# Shaping a minibinder against Killer protein

The target is Killer protein from Enterobacteriaceae, and the sequence used here may represent a single domain of it.

Target sequence: MIMNFRHKGLRDLFLLGKTSGVIPTQVKRLRHRLAVIDAACCLADIDMPGYRLHPLSGDRDGIWAISVSGNWRITFEFVNGDAYILDYEDYH

The site takes in the N-terminal segment, two helical stretches and their neighboring residues, with a mix of nonpolar and charged side chains. The binder is a helical miniprotein of 90 residues.

Starting binder: MISLEERIELLLDFIEEYQEIYKEVFEEIHGRAPDISEQEKKKVNTPAMLKFPRIEFEQYLAEVRETGDVEGAKERILKEAREAVRRELA

All structures and binding effects described here come from computation, not measurement. Each design is made from the best one so far, the incumbent, and compared with it.

## 1. E16W

E16W is predicted to impair binding severely. The glutamate, on binder helix 1, only grazes target R31, yet with tryptophan the binder cannot be placed reliably. The indole may be too bulky here, though the contacts cannot confirm that. The starting design remains the incumbent.

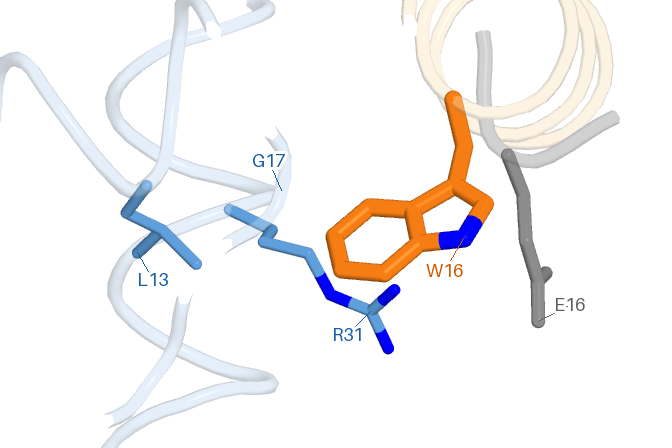
E16W, with the old side chain in gray, the new one in orange, and target L13, G17 and R31 in blue. Here and below, any dashes link polar atoms that lie close in one sampled model; the discussion ignores those that don't recur across predictions.

## 2. I8V

With I8V, computed binding goes up. The isoleucine on helix 1 rests against target H32 and V36, whereas valine lies against A35 and V36, and binder L4 now reaches target A39. Removing one carbon may let the helix settle closer to these small side chains. This design becomes the incumbent.

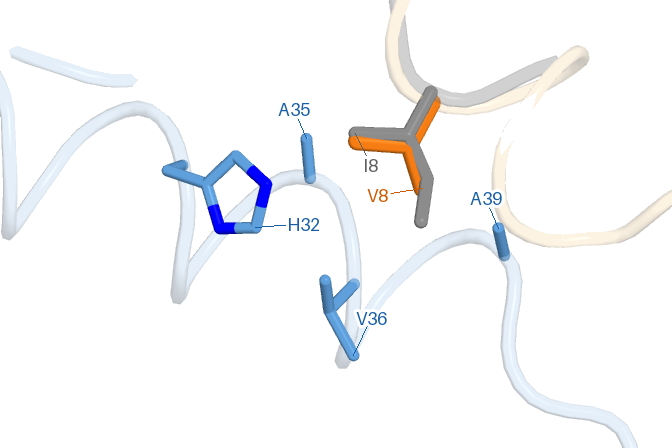
I8V beside target H32, A35, V36 and A39.

## 3. L12F and E40W

Together, L12F and E40W are computed to be strongly unfavorable. In the incumbent, L12 on helix 1 nestles among target R31, H32 and A35, and E40 on helix 2 forms a salt bridge with target R11. The variant yields no trustworthy model of the complex. Crowding at position 12 and loss of charge at 40 are both plausible causes, and neither substitution is kept.

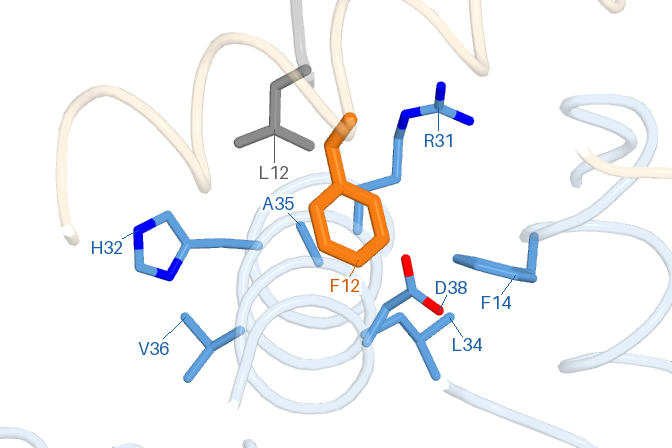
L12F, overlaid on the earlier design's pose, among target F14, R31, H32, A35 and V36.

## 4. S37D and T46E

The pair S37D and T46E is predicted to strengthen binding. On helix 2, the serine's hydrogen bond to target R11 gives way to aspartate salt bridges with both K8 and R11. Position 46, on helix 3, has no persistent target contact before or after. An acid facing two basic side chains is the likelier explanation, but this design cannot divide the credit. Both substitutions are carried forward.

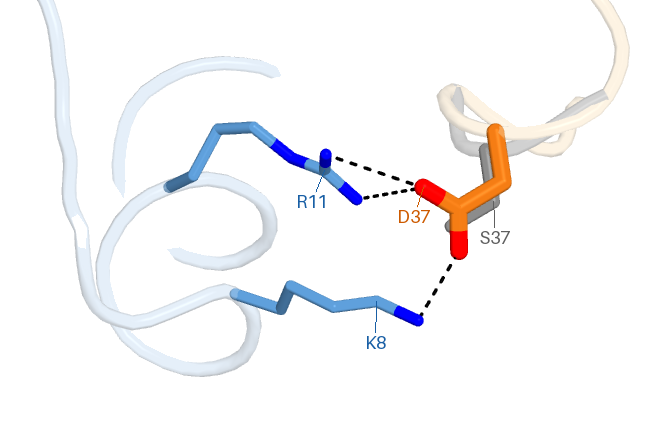
S37D beside target K8 and R11.

## 5. P53R

P53R is computed to be favorable. The proline in helix 3 makes no lasting contact with the target, while arginine lies along target F14 and hydrogen-bonds to its backbone. The binder also shifts: its L11 gains target D38 and A39, and its I15 gains F14. In exchange, binder V8 loses target A35, Q19 its bond to the G17 backbone, and E40 its salt bridge with R11. The benefit may come from the new contacts, from taking a proline out of a helix, or both. R53 joins the incumbent.

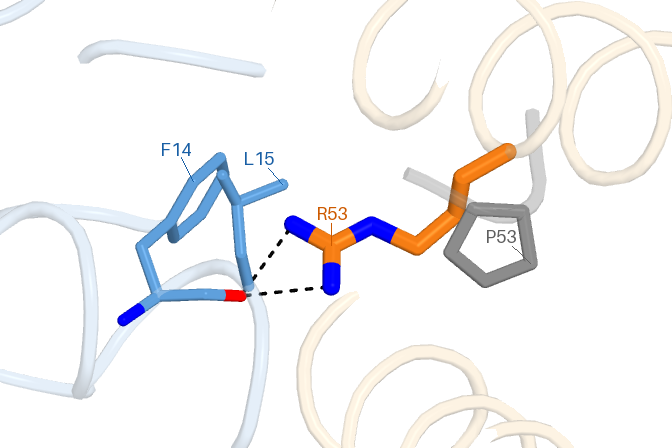
P53R next to target F14 and L15.

## 6. L11K

Computed binding goes down with L11K. The lysine on helix 1 keeps the leucine's contacts with target A35, D38 and A39 and adds a salt bridge to D38. Binder R54, however, loses both its salt bridge and its backbone hydrogen bond to D38, and binder L12 loses target H32. New salt bridges from binder R7 to target D45 and from E40 to R11 do not compensate. A charge is probably a poor fit beside two alanines, and leucine stays.

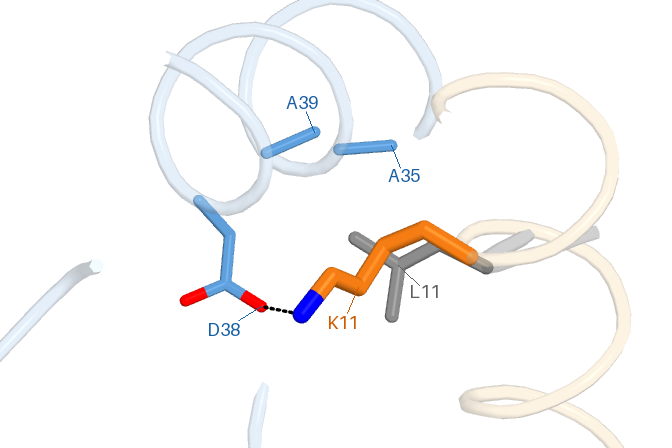
L11K against target A35, D38 and A39.

## 7. L11K and Y22F

Combining L11K with Y22F is predicted to weaken binding greatly. K11 again pairs with target D38, and binder R54 again lets go of it. Further along helix 1, phenylalanine touches target L16 as tyrosine does. The drop exceeds that for L11K alone, suggesting that the tyrosine hydroxyl matters in this background, although no contact shows why. The incumbent stands.

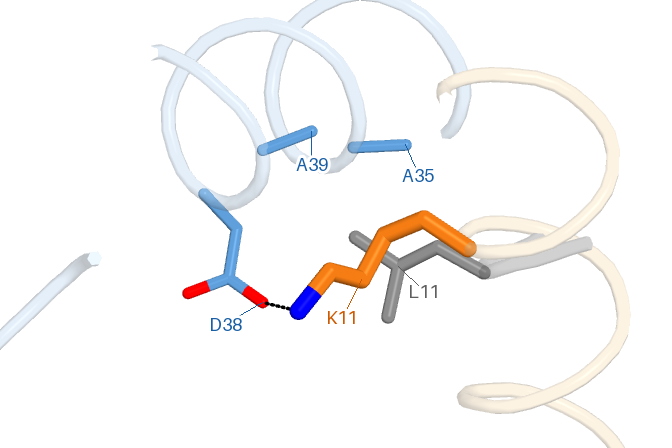
L11K in the double variant, with target A35, D38 and A39.

## 8. Q59A

Q59A leaves computed binding about where it is. Neither glutamine nor alanine at this helix 3 position holds a contact with the target, which fits the indifference to trimming it. The incumbent keeps Q59.

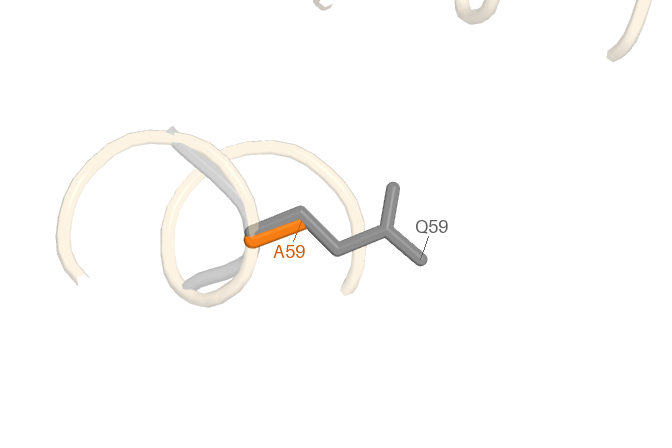
Q59A, with no target residue near enough to draw.

## 9. K51A and E88M

K51A with E88M is predicted to improve binding. Position 51 is on helix 3 and position 88 on helix 4, and neither engages the target consistently in either form. The only contact change is that binder E46 gives up a contact it has by now made with target L15. The interface therefore does not explain the gain, which may arise within the binder's own fold. Both substitutions enter the incumbent.

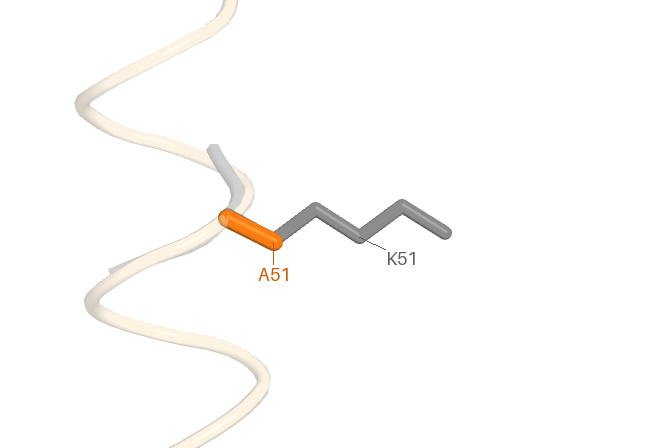
K51A, with no target residue within drawing distance.

## 10. Q19F

For Q19F, computed binding goes down sharply. The glutamine on helix 1 hydrogen-bonds to the backbone of target L13 and F14 while leaning on L15 and L16. Phenylalanine touches L15, L16 and G17, but its ring cannot supply those bonds. Binder K23 also loses its bond to the L16 backbone, and binder P34 its hold on target L16 and K18. The end of this target helix seems to need a polar partner for its backbone, so Q19 is retained.

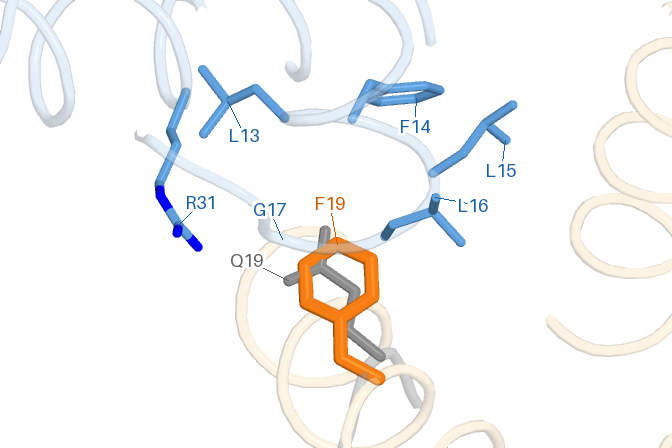
Q19F near target L13, F14, L15, L16 and G17.

## 11. K23T

K23T is computed to be unfavorable. The lysine reaches from helix 1 to hydrogen-bond with the backbone of target L16, whereas threonine, presumably too short, finds no regular partner. Binder M49 loses target L16 and R53 loses L15, although E46 gains a salt bridge with target R11. The substitution is dropped.

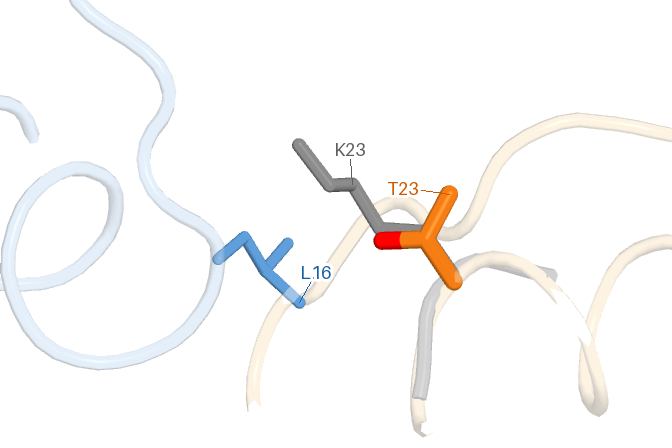
K23T beside target L16.

## 12. L4F and L11K

The design carrying L4F and L11K is predicted to weaken binding. Near the start of helix 1, phenylalanine adds target V36 and A40 to the leucine's A39 and D45, and K11 once more bridges to D38. Binder E9 and E16 pick up target H32 and R31, respectively, but helix 3 loses contacts with target F5, L15 and L16. Binder R54 keeps D38 this time, so competition for that acid cannot explain every L11K result. The effect of L4F alone is unknown, and the incumbent is unchanged.

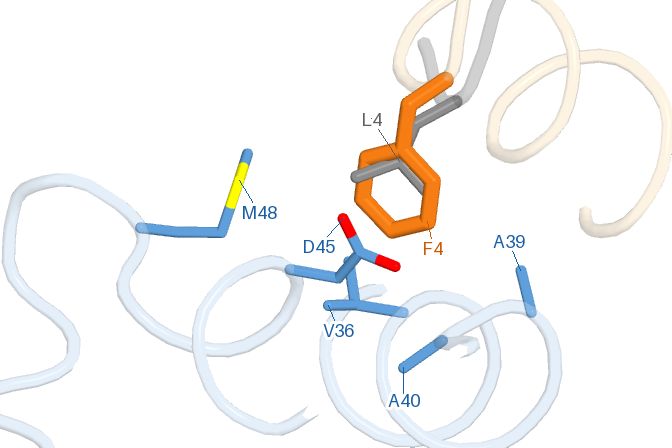
L4F among target V36, A39, A40 and D45.

## 13. R7E and E66R

R7E and E66R together are computed to be roughly neutral. On helix 1, the arginine's hydrogen bond to the backbone of target A39 becomes a simple packing contact, and binder R54 loses its bond to the D38 backbone. Position 66 on helix 3 has no settled target contact either way. Those two bonds may contribute little, or the substitutions may offset each other. Neither is adopted.

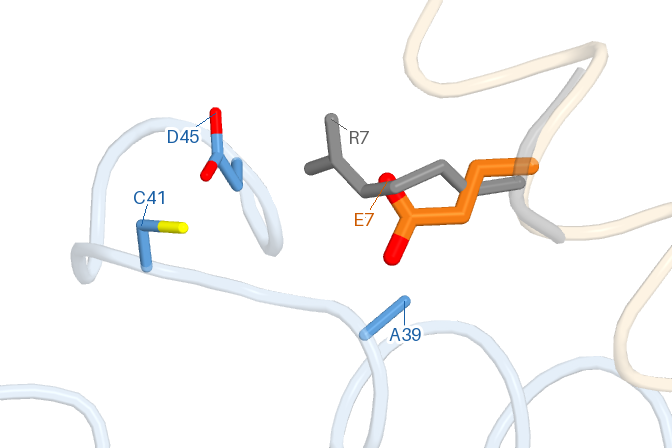
R7E near target A39, C41 and D45.

## 14. D37L and E46F

Introducing D37L and E46F is predicted to impair binding markedly. Leucine at 37 forfeits the salt bridges with target K8 and R11. In the present incumbent, E46 hydrogen-bonds to the backbone of target F5 and lies against R11. Phenylalanine keeps R11 and adds L15 and L16, but loses the bond, and binder K23 and P34 both release L16. Extra nonpolar contact apparently cannot replace what the acids provide, and both substitutions are discarded.

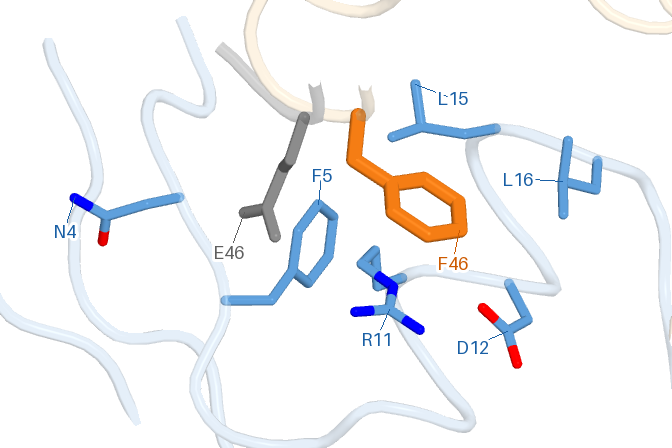
E46F with target F5, R11, L15 and L16.

## 15. E46T

Restoring the starting threonine through E46T sends computed binding far down. The F5 backbone bond and the R11 contact on the target disappear, and threonine merely brushes L15. Binder P34, M49 and R53 also lose contacts with target K18, L16 and L15, respectively. This single substitution shows that E46 matters in the incumbent's model, though it looks idle in design 4. Its reach and carboxylate probably both help, and it stays.

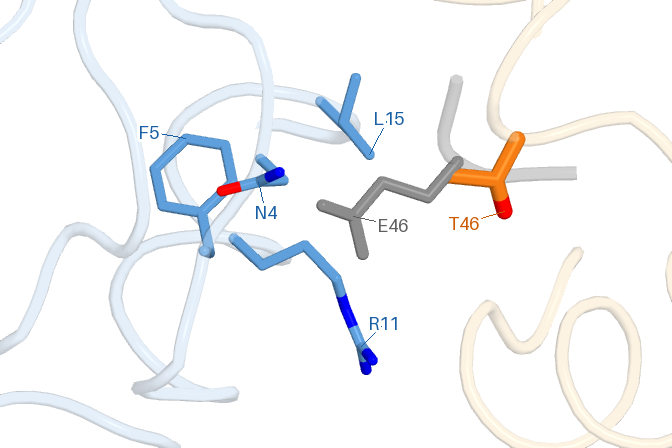
E46T near target N4, F5, R11 and L15.

## 16. E46S and M49L

E46S plus M49L is computed to be highly unfavorable. Like threonine, serine loses target F5 and R11 and only skims L15. One turn along helix 3, leucine keeps the methionine's contact with L15 but not L16. Binder P34 loses its bond to target K18, and R54 its polar links to D38. Given design 15, removing the glutamate could suffice, so M49L cannot be judged separately. The incumbent holds.

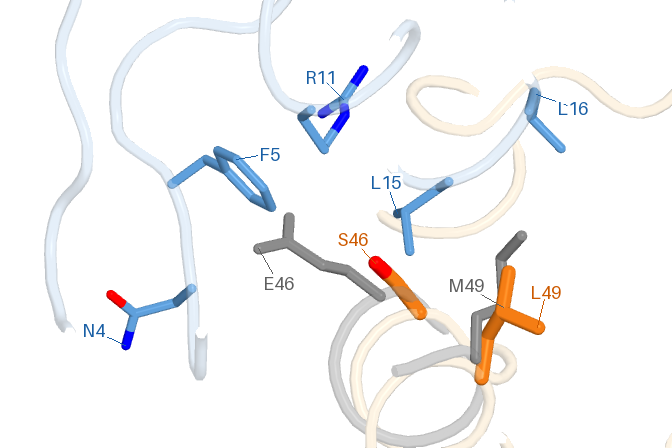
E46S and M49L with target F5, R11, L15 and L16.

## 17. D37S

The reversion D37S is predicted to weaken binding substantially. Serine maintains no target contact here, so the salt bridges with K8 and R11 vanish while the other contacts stay as they are. This is the cleanest sign that the basic patch favors an acid. D37 remains in place.

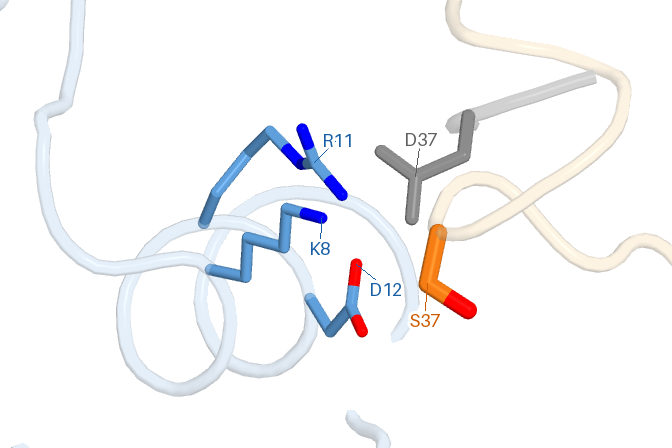
D37S beside target K8, R11 and D12.

## 18. L12S and M49R

With L12S and M49R, computed binding goes down. Serine at 12 gives up target R31 and H32 and hardly reaches A35, while arginine at 49 retains L15 but loses L16. Smaller rearrangements go both ways: binder E46 gains a salt bridge with target R11, for example, and P34 loses its bond to K18. Thinner nonpolar packing at either substituted position could be responsible, and neither change is kept.

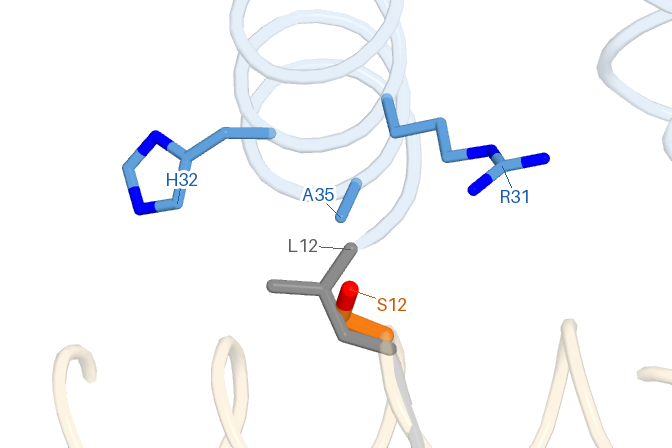
L12S facing target R31, H32 and A35.

## 19. L12H and R53I

L12H together with R53I is predicted to impair binding drastically. No dependable binding geometry emerges, so only the old contacts offer clues. Histidine puts a polar ring where leucine meets target R31, H32 and A35, and the isoleucine side chain cannot reproduce the arginine's hydrogen bond to the F14 backbone. Either or both may be at fault, and the incumbent is retained.

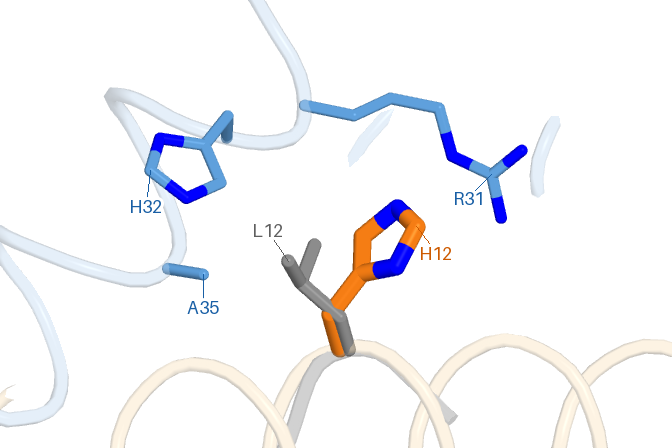
L12H with target R31, H32 and A35.

## The final design

The best overall is design 9, which carries I8V, S37D, T46E, K51A, P53R and E88M. Its predicted binding is far better than that of the start, and its interface is modelled with confidence.

Final binder: MISLEERVELLLDFIEEYQEIYKEVFEEIHGRAPDIDEQEKKKVNEPAMLAFRRIEFEQYLAEVRETGDVEGAKERILKEAREAVRRMLA

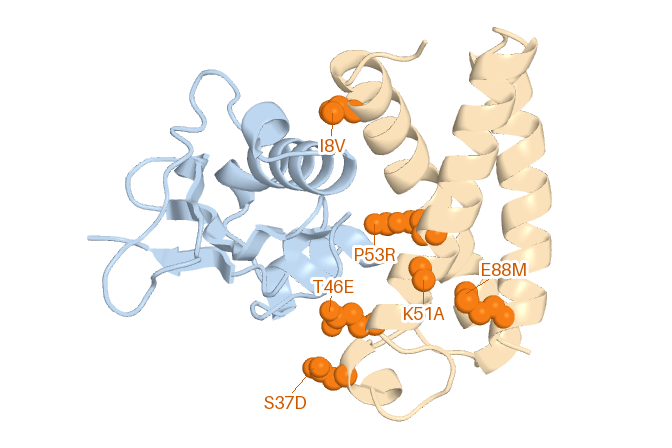
The whole final complex, with the target in pale blue, the binder in pale orange, and side chains that differ from the start as orange spheres.

## What this target wants

Along the target helix bearing A35, V36 and A39, the predictions favor aliphatic binder side chains of modest size: valine at 8 and leucine at 11 and 12, with L4 extending the patch. Every design with lysine at 11 or a replacement at 12 has weaker computed binding, although position 12 is never changed alone.

Around target L13 to K18, the models favor hydrogen bonds to the backbone combined with nonpolar cover. Binder Q19, K23 and R53 supply long polar side chains, and P34 adds a bond through its own backbone. Binder I15, Y22, I36, M49 and L50 cover target F14, L15 and L16.

Near the target's N-terminus, the predictions strongly favor two binder acids: aspartate at 37 for target K8 and R11, and glutamate at 46 for the F5 backbone. Binder R54 completes the interface by touching target M1 and pairing with D38.

The changes to avoid, on these predictions, are trading those polar anchors for short or hydrophobic residues, placing tryptophan at 16, and putting lysine into the nonpolar face of helix 1, even where it gains a salt bridge.